A phenylalanine in a loop of the DUF2787 domain-containing protein from Gammaproteobacteria presented its aromatic ring beside an arginine, with helices and strands forming the surface nearby. This site was the target for a 78-residue helical minibinder. All structures and effects on binding described here were computed, and none was measured.

Target sequence: MNQAANLAMFAYKRAKPSHQLIELVKRSIGDVNYRGRITIRFQDSSYHPKGGGFHPVSITVEVKGSHIDLMEITDLIYEETGTPELVPDLAFDFANDVAFARFSGWLGMYLQETTELYGMWECNFIAYVEMSAYDQVQVKYS

Starting binder: MESREEVIRKLIKELKEIVEKYPDNAEELRKLRDKKLKEFFKKLSVEDQLRIKSGKVAADHDYLKGIKAIIEVAEEML

Structure prediction before any mutation:
């Protein structure tokens, strides 16, 4: 195996968004003439600490003319104690090449297990969108 | 100090006990799942923690199914 093939193989270990996710983001934003940060929030209004349900998902992109850069994805969960409030369970910070997993901390985006976790998370998220699990989708311009 | 295998077997046992005791109580399943993951992750490598987390993600909208998925993943790690 030559050096170029080795470098390409290492490059594919990085967690990165699929084409399906990028197309979902484009559909969610629609045809807007905006430049800057856009955050899309997917919510299940029935999600409740006592009953479960689909966790809110926040996706942040940067719009620069015709290009969209994925900046961050956050999956939120109700914390177990006190007055329940939403906290990050998982976060994938593509701008800084780090990920967060609750109870594990901050991790490099190149770790094989981070890549596998992102793939599983994204596959499930897309499936949940396709089954209409999120009854509220909000777009925030900043 | 417990070996990796001993830690994982103990986690499986304790999660099975939670499922058996609280199969219809989503609030207790959520609380006890998180308590056990927080406790046992301190005794596991980051790589093992992330594999367990992937199992949780597969059924995260249903706390009972989520714990069962974690058990299945943990059993495969042995």

Each design was made by editing the reference, the best binder up to that point, and was compared with it. The starting binder served as the first reference.

## Design 1: Asp34Lys

Asp34Lys reversed a charge in the binder's second helix, where the aspartate formed a salt bridge with the target's Arg102 and lay against Phe103. The design was predicted to bind much more weakly and had no reliable placement on the target. Lysine probably replaced an attraction to Arg102 with a repulsion.

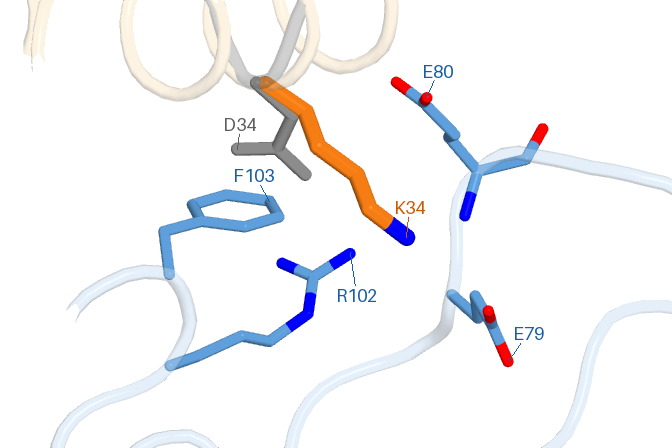
Asp34Lys laid onto the reference pose near target Arg102 and Phe103, with the old side chain gray, the new one orange and target residues blue. Each close-up shows one of several predicted models, with close polar atoms joined by dashes; the description keeps to bonds found in a majority of the models.

## Design 2: Arg30Lys, Lys35Tyr and Ala58His

The binder's Arg30 touched the target's Pro49 and hydrogen-bonded to its backbone, Lys35 had no lasting partner, and Ala58 grazed target Asn124 and Tyr128. Together, Arg30Lys, Lys35Tyr and Ala58His gave much weaker predicted binding. The binding arrangement became uncertain, and the loss could not be assigned to one edit.

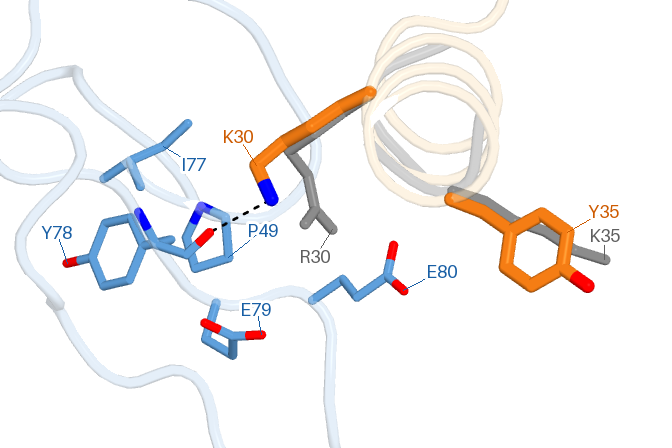
Arg30Lys and Lys35Tyr, with target Pro49, Ile77, Tyr78 and Glu80.

## Design 3: Phe41Lys

Phe41Lys replaced a ring in the second helix that rested against the target's Phe103. This binder was predicted to bind more weakly. Lysine still reached Phe103 and added a hydrogen bond to its backbone, but that apparently did not repay the loss of aromatic packing.

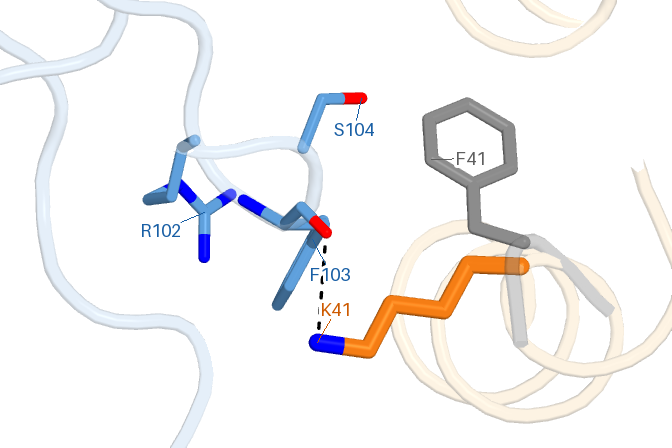
Phe41Lys, with target Arg102, Phe103 and Ser104.

## Design 4: Glu47Gln

In the third helix, Glu47Gln neutralized a side chain that touched the target's similarly charged Glu113. Predicted binding was essentially unchanged, and the reference was kept. Glutamine preserved the contact without the repulsion, suggesting that this pairing of acids had cost little.

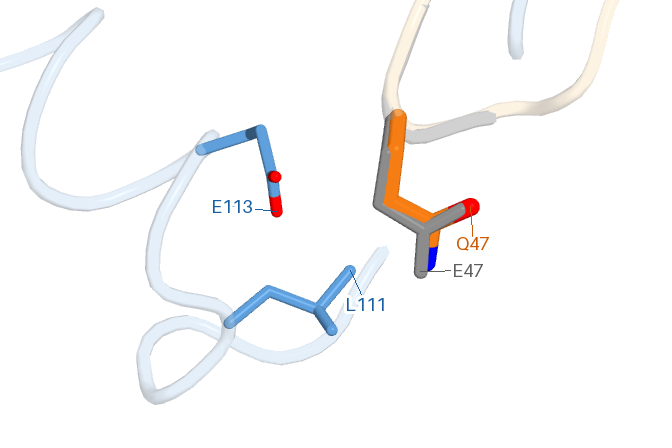
Glu47Gln, with target Leu111 and Glu113.

## Design 5: Val46Thr

Val46Thr exchanged a methyl group for a hydroxyl where the third helix met the target's Leu107. The result was predicted to bind much more weakly, without a dependable pose. Threonine resembles valine in shape, so polarity against a hydrophobic partner was the likely cause.

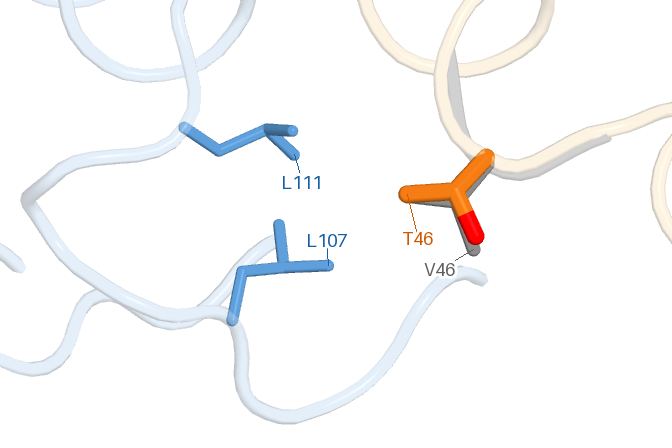
Val46Thr laid onto the reference pose, with target Leu107 and Leu111.

## Design 6: His61Ala

His61Ala removed a ring from the loop after the third helix. The histidine contacted the target's Gly53, Phe54 and Tyr128, hydrogen-bonding to Tyr128 and, backbone to backbone, to Gly53. Weaker binding was predicted. Alanine retained only the Phe54 contact, so the ring probably helped to seat the loop, including its backbone.

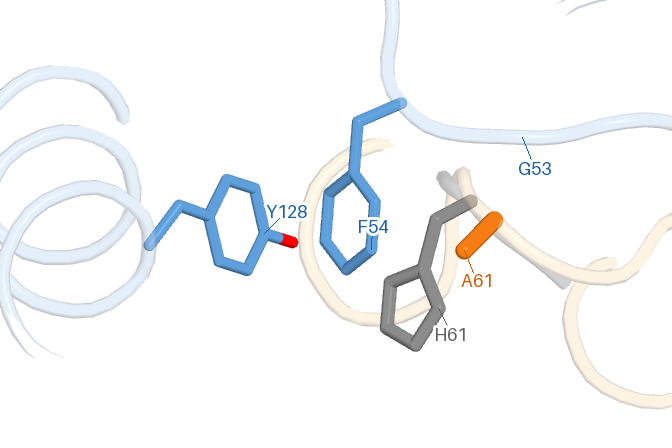
His61Ala, with target Gly53, Phe54 and Tyr128.

## Design 7: Gln49Ile, Arg51Lys and Tyr63Asp

Gln49Ile, Arg51Lys and Tyr63Asp altered, respectively, a hydrogen-bond partner of the target's Ser104, a salt-bridge partner of Glu113 and a ring lying against Gly52. The combination was predicted to bind far more weakly, and its position on the target was unresolved. Isoleucine could not supply glutamine's side-chain hydrogen bond, although any of the edits may have contributed.

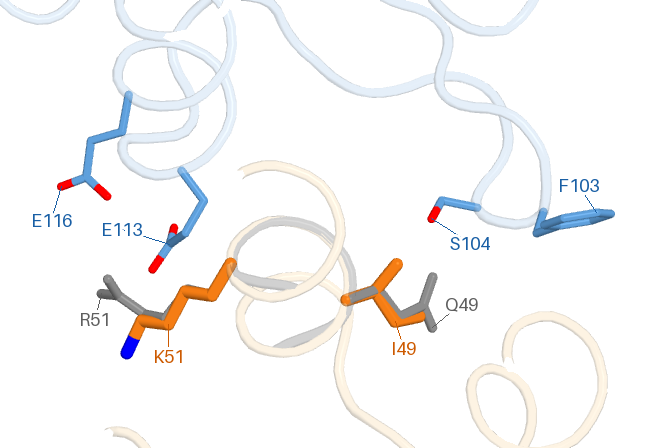
Gln49Ile and Arg51Lys laid onto the reference pose, with target Ser104 and Glu113.

## Design 8: Leu37Asp

Leu37Asp placed an acid in the second helix where leucine had leaned on the target's Phe103. Predicted binding fell sharply, and no trustworthy complex emerged. A short, charged side chain presumably covered the ring poorly and was costly to shield from water.

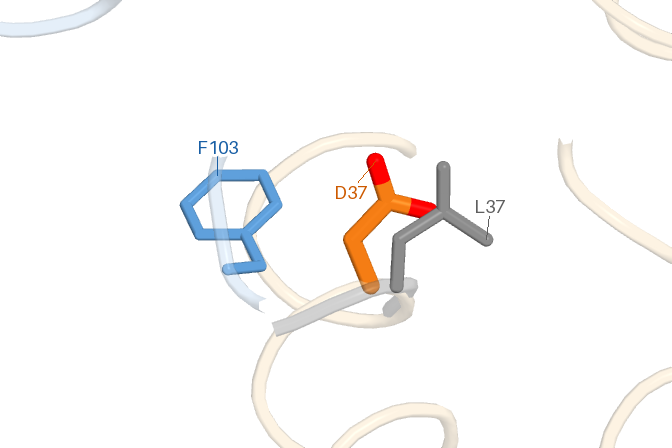
Leu37Asp laid onto the reference pose, with target Phe103.

## Design 9: Ser54Ala

Ser54Ala removed a hydroxyl in the third helix that only brushed the target's Leu117 and Met120. The design was predicted to bind more tightly and became the reference. Alanine's contacts were just as light, while elsewhere binder Val57 gained packing against target Asn124 and binder Asp60 lost its hydrogen bond to target His55. These shifts did not clearly explain the gain; alanine may have better suited the helix and its nonpolar neighbors.

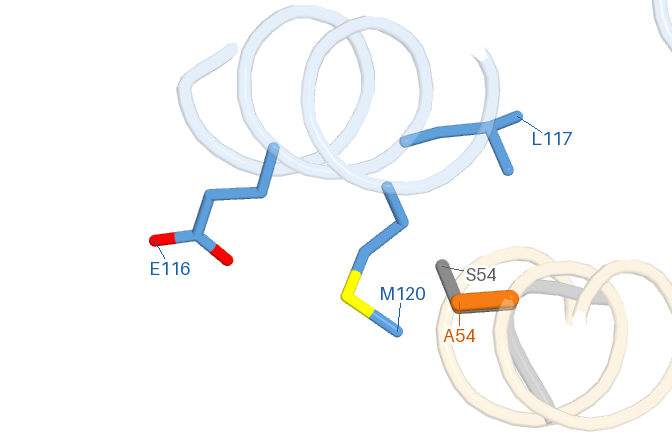
Ser54Ala, with target Leu117 and Met120.

## Design 10: Glu47Lys, Leu50Val and Tyr63Arg

In the new reference, Glu47 touched the target's Glu113, Leu50 spanned Leu107, Glu113 and Thr114, and Tyr63 met Gly52 and hydrogen-bonded to the Pro49 backbone. With Glu47Lys, Leu50Val and Tyr63Arg, the binder was predicted to bind much more weakly. Lys47 touched Glu113 without forming a salt bridge, Val50 traded Leu107 and Thr114 for Leu117, and Arg63 merely skimmed the target. Lost packing at positions 50 and 63 plausibly contributed.

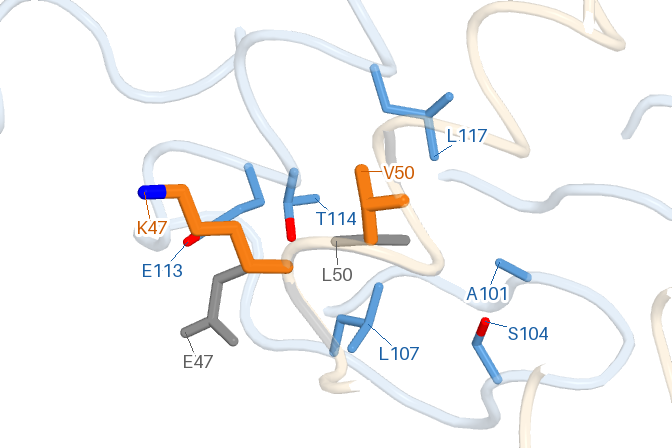
Leu50Val and Glu47Lys, with target Leu107, Glu113, Thr114 and Leu117.

## Design 11: Ala26Asn, Lys31Pro and Leu37Ile

Ala26Asn, Lys31Pro and Leu37Ile all fell in the second helix, where the original residues grazed the target's Lys50, grazed Glu80 and pressed against Phe103, respectively. Much weaker binding was predicted. Asn26 had no stable partner, while Pro31 and Ile37 kept their predecessors' contacts, so contacts explained little. Proline may have distorted the helix, but its effect was not isolated.

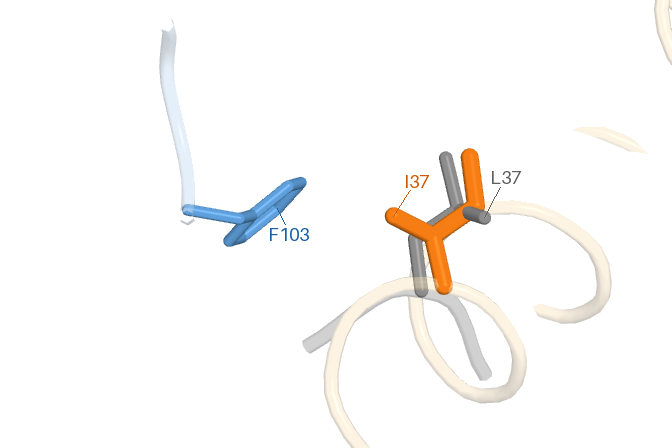
Leu37Ile, with target Phe103.

## Design 12: Phe41Lys with Ala54

Phe41Lys again replaced the ring beside the target's Phe103, now in the reference carrying Ala54. This version was predicted to bind much more weakly. Lysine made the same backbone hydrogen bond as before, but the binder's Leu37 also lost contact with Phe103. Phe41 therefore seemed to support a cluster of hydrophobic contacts around that ring.

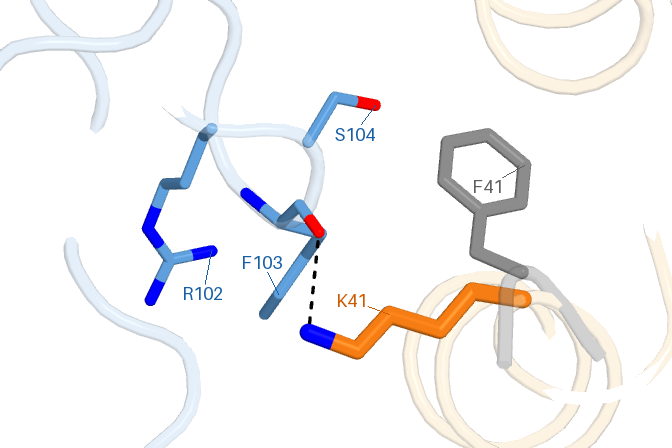
Phe41Lys, with target Arg102, Phe103 and Ser104.

## Design 13: Ala26Pro, Val57Tyr and Tyr63Gln

Ala26Pro changed a residue at the fringe of the target's Lys50, Val57Tyr enlarged one lying against Trp121 and Asn124, and Tyr63Gln replaced the partner of Pro49 and Gly52. The three together were predicted to bind far more weakly. Pro26 met target Gly51, Tyr57 reached Asp75, Leu90 and Trp121 and hydrogen-bonded to Asp89, and Gln63 disengaged. The bulky tyrosine may have displaced the nearby binder loop, where His61 lost packing against target Gly53, though the other edits could also have been responsible.

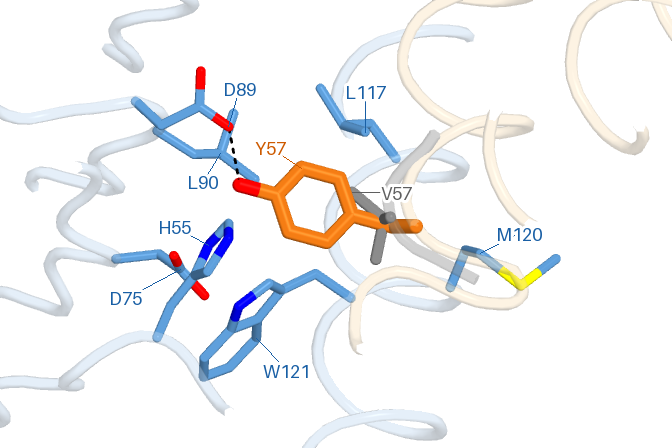
Val57Tyr, with target Asp75, Asp89, Leu90 and Trp121.

## Design 14: Leu50Val

Leu50Val, made alone this time, shortened the side chain spanning the target's Leu107, Glu113 and Thr114. The design was predicted to bind more weakly. Valine again touched only Glu113 and Leu117, suggesting that leucine's reach mattered. The loss was smaller than in design 10, so the other edits there had probably added a cost.

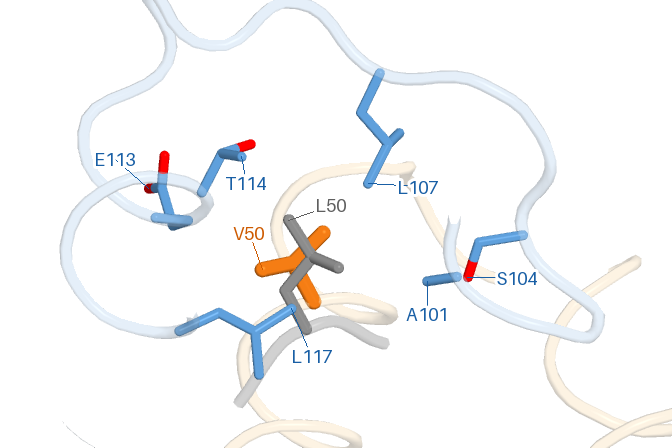
Leu50Val, with target Leu107, Glu113, Thr114 and Leu117.

## Design 15: Glu27Gln, Arg30Tyr and Arg33His

The binder's Glu27 lay against the target's Lys50, Arg30 hydrogen-bonded to the backbones of Pro49 and Glu79, and Arg33 grazed Ile77. Glu27Gln, Arg30Tyr and Arg33His left predicted binding about the same and were not retained. Gln27 stayed on Lys50 and His33 had no consistent contact. Tyr30 met target Ile77 and Glu80 and hydrogen-bonded to Arg102 and the Tyr78 backbone, perhaps compensating for the arginine's lost interactions.

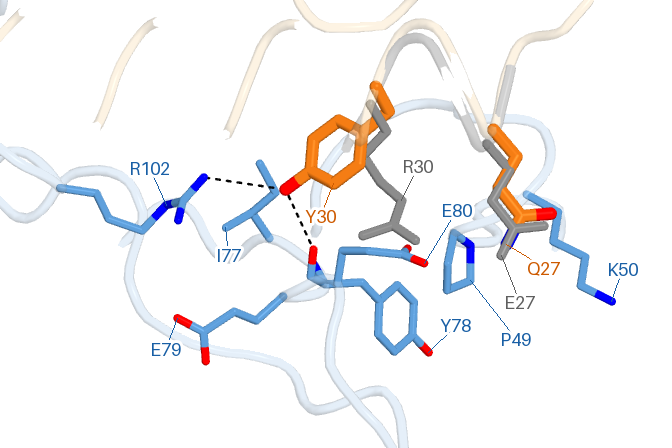
Arg30Tyr and Glu27Gln, with target Lys50, Ile77, Tyr78, Glu80 and Arg102.

## Design 16: Glu27His

Glu27His put a ring in place of the acid touching the target's Lys50. Predicted binding weakened. Histidine kept that contact, but binder Leu50 and Val57 lost packing against target Thr114 and Asn124. Since the design containing neutral Gln27 had held its ground, shape was a likelier cause than charge, although the local contacts did not settle this.

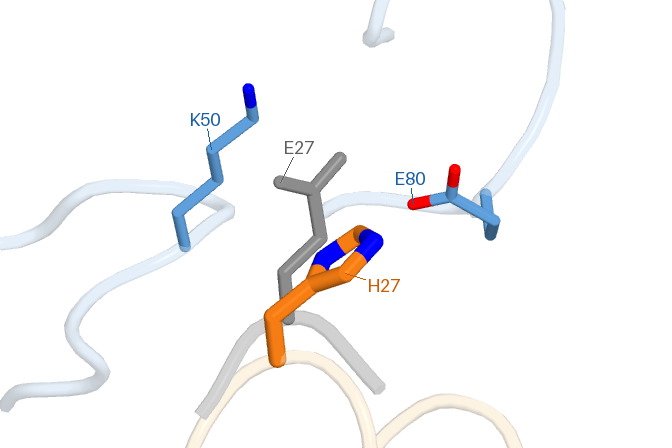
Glu27His, with target Lys50 and Glu80.

## Design 17: Val57Ser

Val57Ser made the third-helix partner of the target's Trp121 and Asn124 smaller and polar. This binder was predicted to bind more weakly. Serine only brushed those residues, along with Met120 and Tyr128, and probably left a largely hydrophobic patch underfilled.

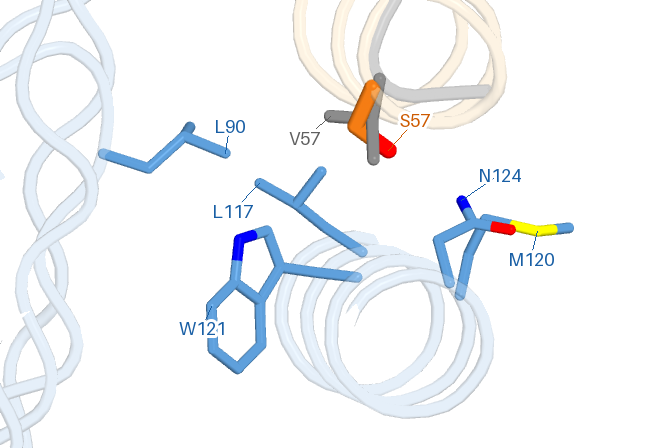
Val57Ser, with target Met120, Trp121 and Asn124.

## Design 18: Lys53Phe

Lys53Phe replaced a third-helix lysine that formed a salt bridge with the target's Asp89. The design was predicted to bind more tightly and became the reference. The ring nestled among target Asp89, Leu90, Ala101, Arg102 and Leu117, and the backbone of binder Ala58 gained a hydrogen bond to target Asn124. Filling this partly nonpolar pocket apparently outweighed the lost salt bridge.

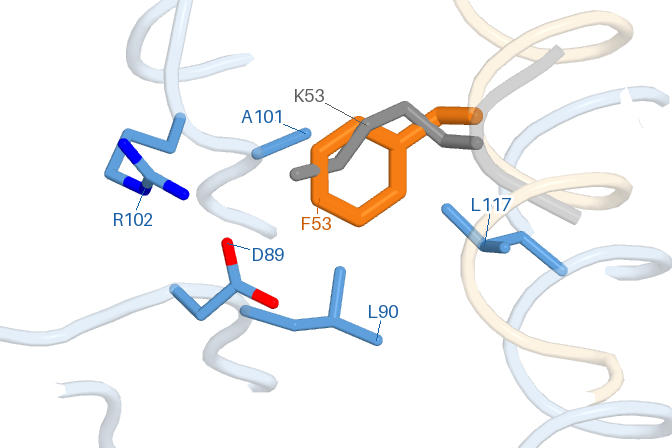
Lys53Phe, with target Asp89, Leu90, Ala101, Arg102 and Leu117.

## Design 19: Val46Ile, Asp60Asn and Tyr63Glu

Val46Ile enlarged the partner of the target's Leu107, and Tyr63Glu replaced the ring against Gly52. Asp60Asn neutralized a loop residue that hydrogen-bonded to target His55 but sat near the similarly charged Asp89. Tighter binding was predicted, and all three edits were carried forward. Ile46 kept the Leu107 contact, Asn60 made backbone hydrogen bonds with His55 and Tyr128, and Glu63 only skimmed Gly51 and Gly52. Relieved repulsion and fuller hydrophobic packing were plausible reasons, but no edit could be credited individually.

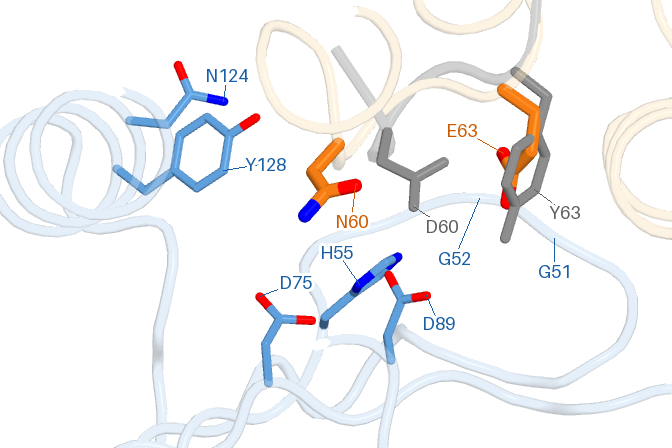
Asp60Asn and Tyr63Glu, with target Gly51, Gly52, His55, Asp89 and Tyr128.

## What the predictions favored

Design 19 was the best overall, carrying Val46Ile, Lys53Phe, Ser54Ala, Asp60Asn and Tyr63Glu. It had a confidently modelled interface and was predicted to bind much more tightly than the starting binder.

Final binder: MESREEVIRKLIKELKEIVEKYPDNAEELRKLRDKKLKEFFKKLSIEDQLRIFAGKVAANHDELKGIKAIIEVAEEML

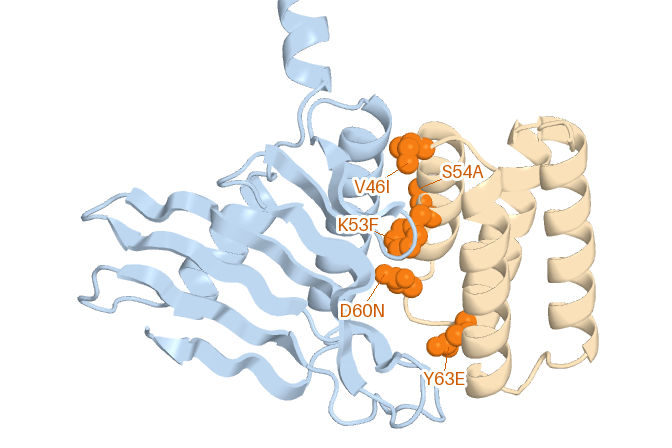
The final complex, with the target pale blue, the binder pale orange and side chains that differ from the start as orange spheres.

On the binder's second helix, the predictions favored hydrophobic Leu37 and aromatic Phe41 around the target's Phe103, with acidic Asp34 facing Arg102. On the third, they favored a branched hydrophobic residue at 46 against target Leu107, leucine's reach at 50, phenylalanine at 53 between target Leu90 and Leu117, alanine over serine at 54, and valine at 57 against target Trp121. In the following loop, His61 was preferred to alanine beside target Tyr128, and neutral Asn60 was part of a favorable combination.

The edges appeared more tolerant: position 47 accepted glutamine, and positions 30 and 63 could change in some combinations. The predictions argued against a positive charge facing the target's Arg102 from position 34, polar or charged groups at 37, 41 and 46, and smaller side chains at 50, 57 and 61. Proline in the second helix and tyrosine at 57 also warranted caution, although both appeared only alongside other edits.